Interviewer: What surface does this nanobody cover on its target, a Streptomyces restriction endonuclease?

The target sequence is: MAHRTAPAPTAAEHPRTELPDLETMRVSVRHALVEGPQAEELMTLAETLRGHMRVLMPEVSELAARQPRNAMAAVGARAAIQEADRKLRVGDGGTQALRLALVQRLARCVDSLCRHYENLGGQA

The starting binder is: DVQLQESGGGLVQAGGSLRLSCAASGSIDDLIVIGWWRQAPGKEREFVARIFSDGNIKLADSVKGRFTISIDSAENTLALQMNRLKPEDTAVYYCFAFSSDDYWGQGTQVTVSS

Designer: It covers a mostly helical face, where acidic and basic side chains surround small nonpolar patches. All structures and outcomes here are computed rather than measured, with a model judging each interface. Numbering is sequential along each chain and follows no antibody scheme.

Interviewer: Take G55Q/K58H, in CDR2. Gly55 has no lasting contact, while Lys58 forms salt bridges with target Glu59 and Glu62. What happens?

Designer: Predicted binding is reduced, and the mutant cannot be placed reliably. Histidine is shorter than lysine and mostly neutral, so it probably serves the glutamates poorly, though Gln55 may contribute. The starting design stays.

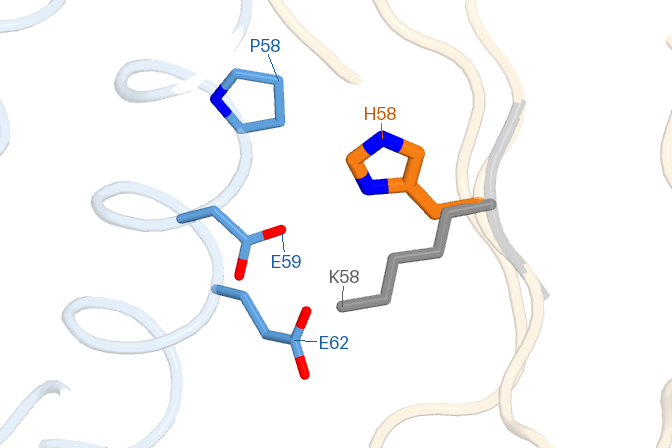
K58H is shown by target Pro58, Glu59 and Glu62, with the old side chain gray, the new one orange and target residues blue. Each close-up shows one of several predicted models, with close polar atoms joined by dashes; the text follows the consensus of the predictions, so the two can differ.

Interviewer: What about S53K/S99G? Ser53 in CDR2 hydrogen-bonds to target Asp85, and the backbone of Ser99 in CDR3 to target Gln82.

Designer: The modelled interface improves greatly, making this the best design so far. Lys53 forms a salt bridge with Asp85 despite nearby target Arg89, and Gly99 keeps the backbone bond. Binder Asp30 and Arg50 gain salt bridges to target Arg89 and Glu59 respectively, and binder Ile32 meets target Ile81. Better charge pairing is a likely reason, but the two mutations cannot be separated.

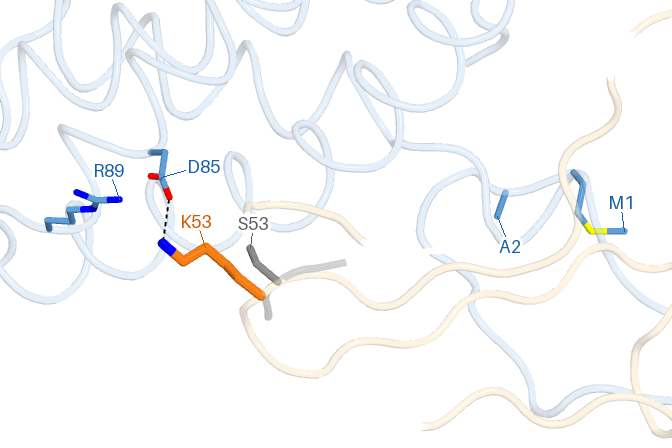
S53K is shown with target Asp85 and Arg89.

Interviewer: On that design, F96L/D102Y alters CDR3. Phe96 rests against target Ala65, and Asp102 pairs with target Arg78.

Designer: Predicted binding is essentially unchanged, and neither mutation is kept. In a shifted pose, Leu96 only grazes Ala65, while Tyr102 lies against target Ala64, Ala65 and Arg78 and hydrogen-bonds to target Ser61 and the Ala65 backbone. Binder Asp101 picks up the Arg78 salt bridge, which may compensate for losing Asp102.

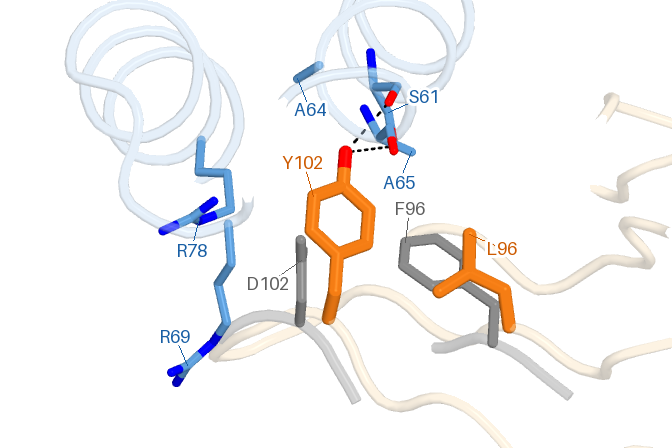
F96L/D102Y is shown with target Ser61, Ala65 and Arg78.

Interviewer: How does K53Q/F96V fare? Binder Lys53 pairs with target Asp85, and Phe96 contacts target Ala65.

Designer: It is predicted to be very harmful. The binder sits differently, with Gln53 just brushing target Gln82 and Arg86, and Val96 against target Met72. Losing both a charge pair and an aromatic contact probably unseats it.

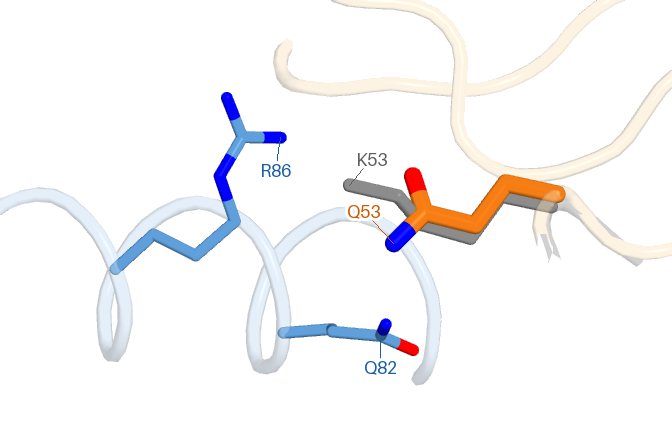
K53Q is shown with target Gln82 and Arg86, the old binder laid onto the new pose.

Interviewer: D29S/N56S changes Asp29 in CDR1 and Asn56 in CDR2, neither of which consistently touches the target.

Designer: Predicted binding is improved, and both mutations carry forward. Neither serine makes a steady contact, and binder Asp30 loses its salt bridge to target Arg89, so the contacts do not explain the gain.

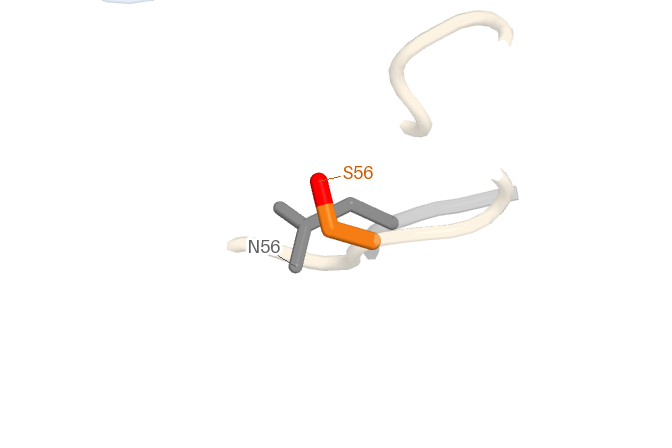
N56S is shown with no target residue close enough to draw.

Interviewer: And V33I/D101P? Val33 in CDR1 skims target Pro58 and Ser61, and Asp101 in CDR3 has a salt bridge to target Arg69.

Designer: The pair is predicted to be helpful and joins the best design so far. Ile33 settles against Pro58 and Pro101 against Arg69. The pose shifts, costing binder Ile32 its contact with target Ile81, and binder Gly99 and Ser100 their backbone bonds to target Gln82. Isoleucine's extra carbon may fill a gap, and proline may stiffen the loop, but either could account for the gain.

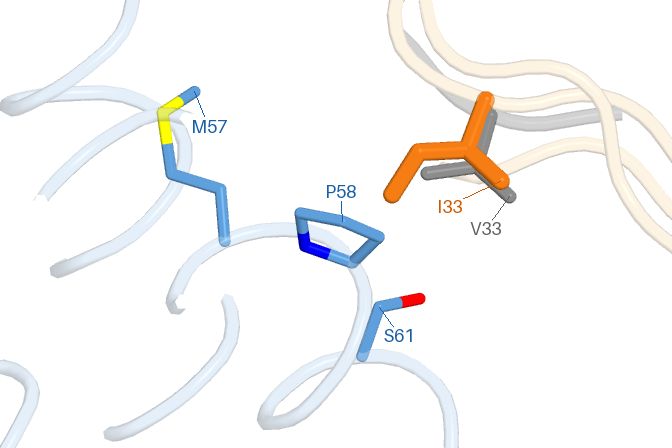
V33I is shown with target Met57, Pro58 and Ser61.

Interviewer: R50K/D54L is in CDR2, where Arg50 leans on target Pro58 and Asp54 on target Arg54. What follows?

Designer: The modelled interface deteriorates sharply, leaving no dependable pose. Lysine keeps the charge but may not replace arginine's broad, flat end, and leucine removes an acid beside a target arginine. Either change could be responsible.

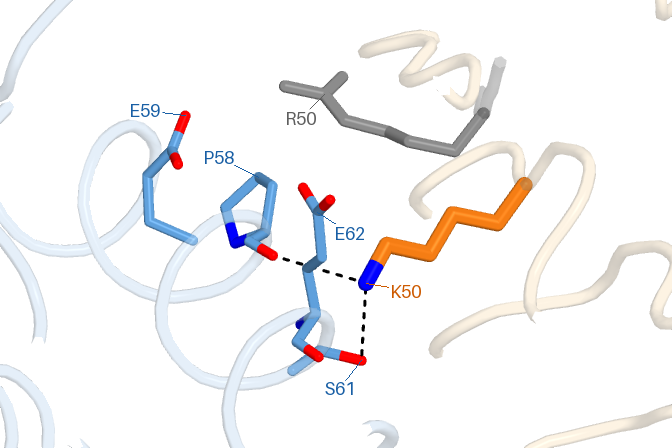
R50K is shown with target Pro58, Glu59, Ser61 and Glu62.

Interviewer: Consider S100Q/D102Y. Binder Ser100 lightly touches target Arg78 and Gln82, and Asp102 has its salt bridge to Arg78.

Designer: Predicted binding is greatly reduced. Tyr102 lies against target Arg69 and Arg78, while Gln100 hardly reaches target Gln82 and Arg86. A shift restores the earlier contacts of binder Ile32 and Gly99, but pulls Phe96 off target Ala65 and Pro101 off Arg69. D102Y is tolerated in the earlier mutant, where Asp101 takes over the salt bridge. Pro101 cannot do so, which may explain the difference, although the accompanying mutation differs too.

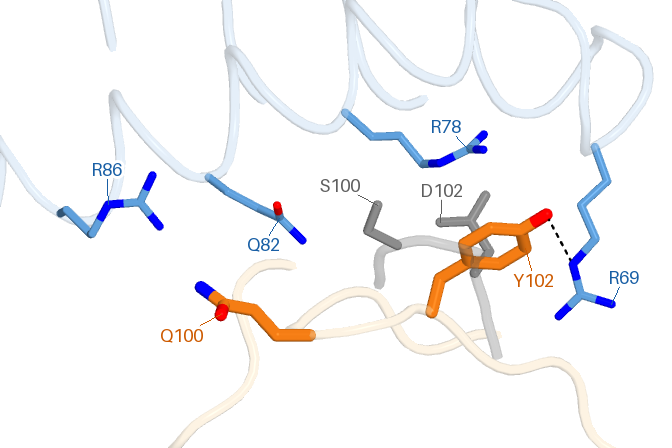
S100Q/D102Y is shown with target Arg69, Arg78, Gln82 and Arg86.

Interviewer: What of F52L/D102W? Phe52 in CDR2 covers target Arg54, Met57 and Pro58, and Asp102 pairs with target Arg78.

Designer: This is predicted to be very harmful, and no clear binding arrangement emerges. Leucine probably covers less of that patch than the ring does, and tryptophan offers Arg78 no negative charge.

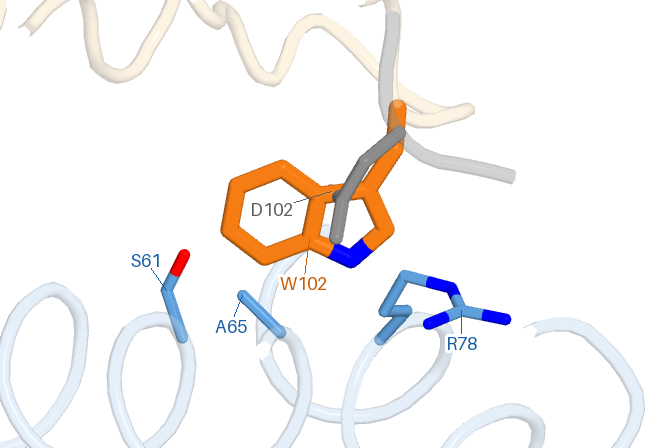
D102W is shown with target Ser61, Ala65 and Arg78.

Interviewer: D54Y/S100N replaces binder Asp54, against target Arg54, and Ser100, in faint contact with target Arg78 and Gln82.

Designer: It is predicted to be harmless, but is not carried forward. The pose shifts, and Tyr54 contacts target Arg54, Met57, Asp85 and Leu88, hydrogen-bonding to Asp85. Asn100 bonds to target Arg78 and the backbone of target Val75, and binder Phe98 reaches target Ser61. The added contacts bring no clear gain, perhaps because burying polar groups costs about as much as their bonds return.

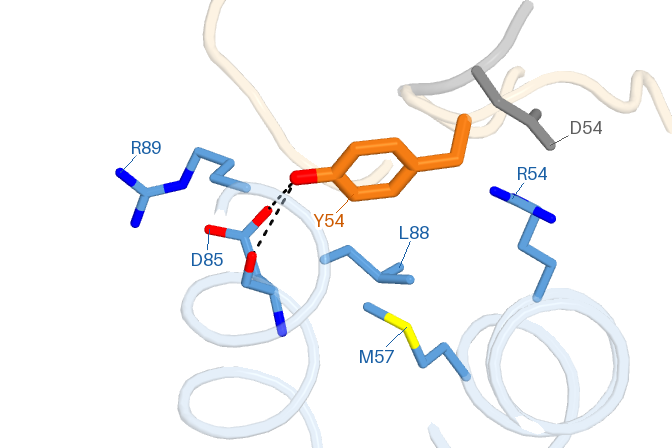
D54Y is shown with target Arg54, Met57, Asp85 and Leu88.

Interviewer: How about I32W/S100T? Ile32 in CDR1 sits against target Asp85, and Ser100 grazes target Arg78 and Gln82.

Designer: The modelled interface deteriorates badly, and the binder's placement becomes uncertain. Tryptophan may be too bulky beside that helix, though an effect of threonine on CDR3 cannot be excluded.

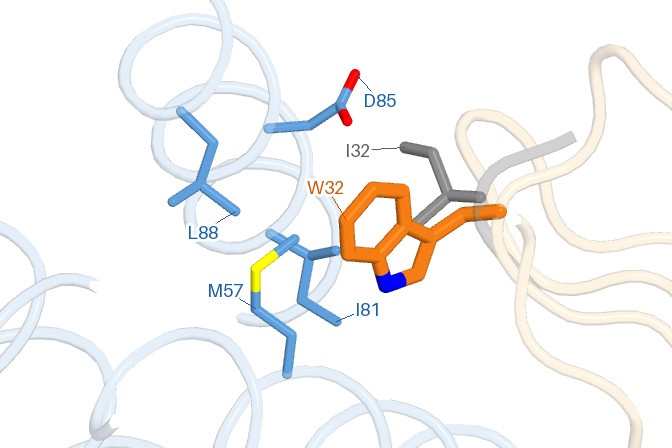
I32W is shown with target Met57, Ile81, Asp85 and Leu88.

Interviewer: I33S/F96M changes binder Ile33, on target Pro58, and Phe96, on target Ala65.

Designer: Predicted binding is much reduced, with no trustworthy pose to inspect. A small, polar serine would probably leave the proline uncovered, while methionine trades a rigid ring for a flexible chain.

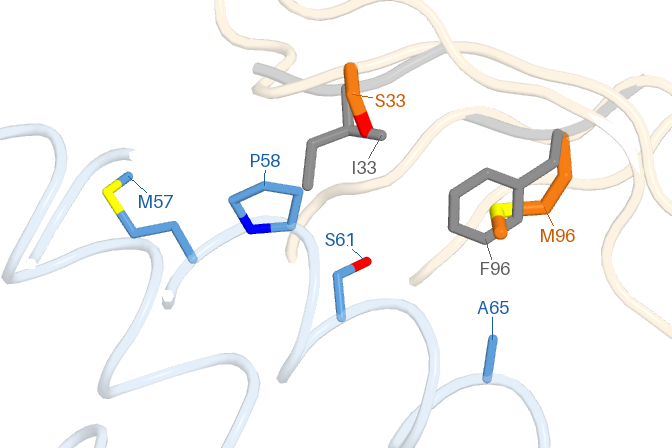
I33S/F96M is shown with target Met57, Pro58, Ser61 and Ala65.

Interviewer: And I33T/S100A, with binder Ile33 against target Pro58 and Ser100 brushing target Arg78 and Gln82?

Designer: That is predicted to be strongly harmful, and the model finds no convincing placement. Threonine is branched like isoleucine, but it is smaller, and its hydroxyl may suit the nonpolar proline ring poorly. Ala100 could share the blame.

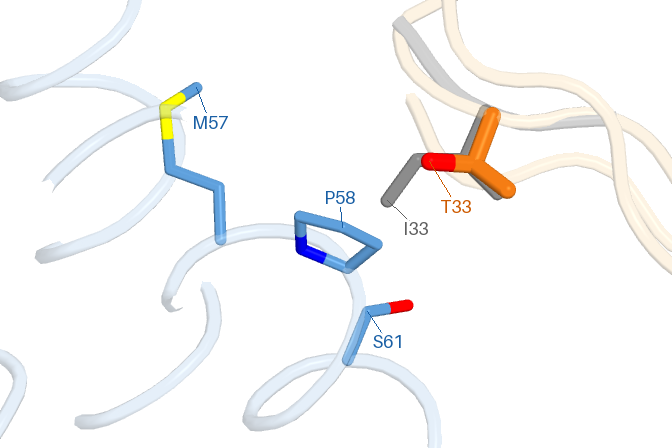
I33T is shown with target Met57, Pro58 and Ser61.

Interviewer: What does I33L/D102A do? Binder Ile33 contacts target Pro58, and Asp102 pairs with target Arg78.

Designer: The modelled interface deteriorates severely, and the pose is unresolved. Alanine cannot form the salt bridge, which might alone explain it, so whether leucine's different branching matters remains open.

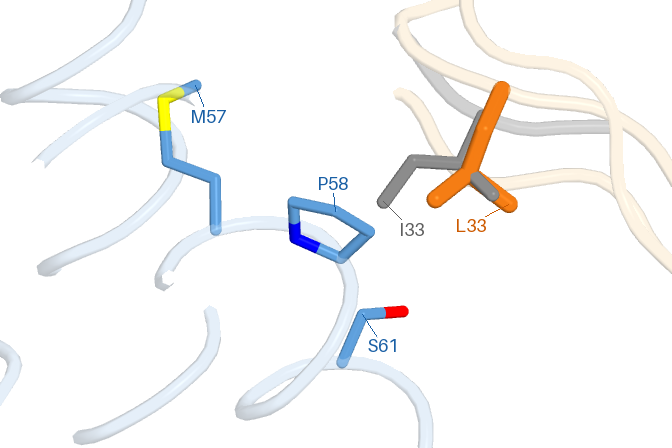
I33L is shown with target Met57, Pro58 and Ser61.

Interviewer: I32E/F52L replaces binder Ile32, beside target Asp85, and Phe52, over target Arg54, Met57 and Pro58.

Designer: Predicted binding is sharply reduced, and no contacts can be assigned with confidence. Glutamate may be repelled by Asp85. Both mutants carrying F52L fare badly, which suggests the ring matters without isolating its effect.

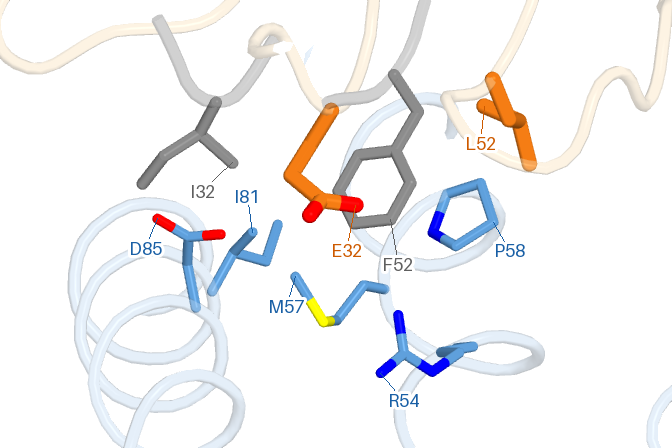
I32E/F52L is shown with target Arg54, Met57, Pro58 and Asp85.

Interviewer: What about K58Y/S100P? Binder Lys58 bridges target Glu59 and Glu62, while Ser100 skims target Arg78 and Gln82.

Designer: The pair is predicted to be very harmful and gives no reliable pose. As with histidine, removing the positive charge beside the glutamates is a plausible cause, and proline may also distort CDR3.

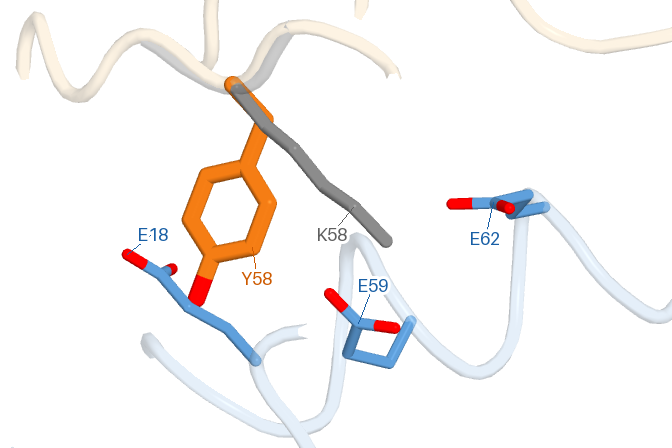
K58Y is shown with target Glu18, Glu59 and Glu62.

Interviewer: Which design comes out best overall?

Designer: The one carrying D29S/V33I/S53K/N56S/S99G/D101P. Its predicted binding is greatly improved over the start, and its interface is modelled with confidence.

Its sequence is: DVQLQESGGGLVQAGGSLRLSCAASGSISDLIIIGWWRQAPGKEREFVARIFKDGSIKLADSVKGRFTISIDSAENTLALQMNRLKPEDTAVYYCFAFGSPDYWGQGTQVTVSS

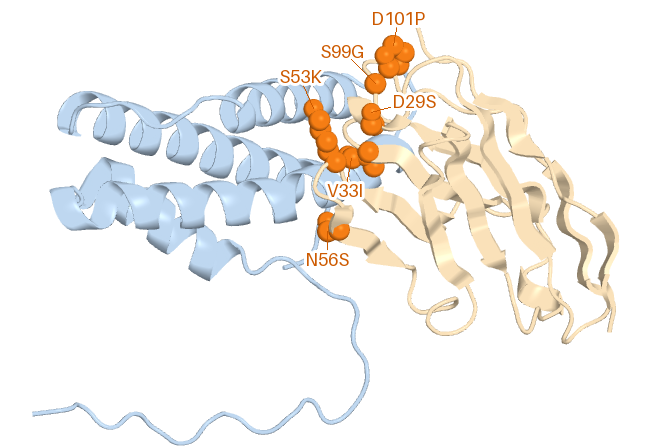
The final complex is shown with the target pale blue, the binder pale orange and side chains that differ from the start as orange spheres.

Interviewer: So what does this target want from a binder?

Designer: The predictions favor matched charges around a nonpolar center. Binder Lys53 pairs with target Asp85, binder Lys58 with target Glu59 and Glu62, and binder Asp102 with target Arg78. Between them, binder Ile33, Phe52 and Arg50 cover target Pro58, and the modestly sized, uncharged Ile32 sits against Asp85. The binder's framework aromatics Trp37 and Phe47, with Phe96, cover the stretch around target Glu62 and Ala65. Binder Phe98 lies on target Arg78, Ile81 and Gln82, and Pro101 on target Arg69.

The predictions argue against removing those charges without a substitute, putting a bulky or acidic residue at binder position 32 or a small polar one at 33, and shrinking Phe52. Binder positions 54 and 100 can accept some change, but extra contacts there need not help. Because the mutations all come in pairs, each single-position preference remains an inference.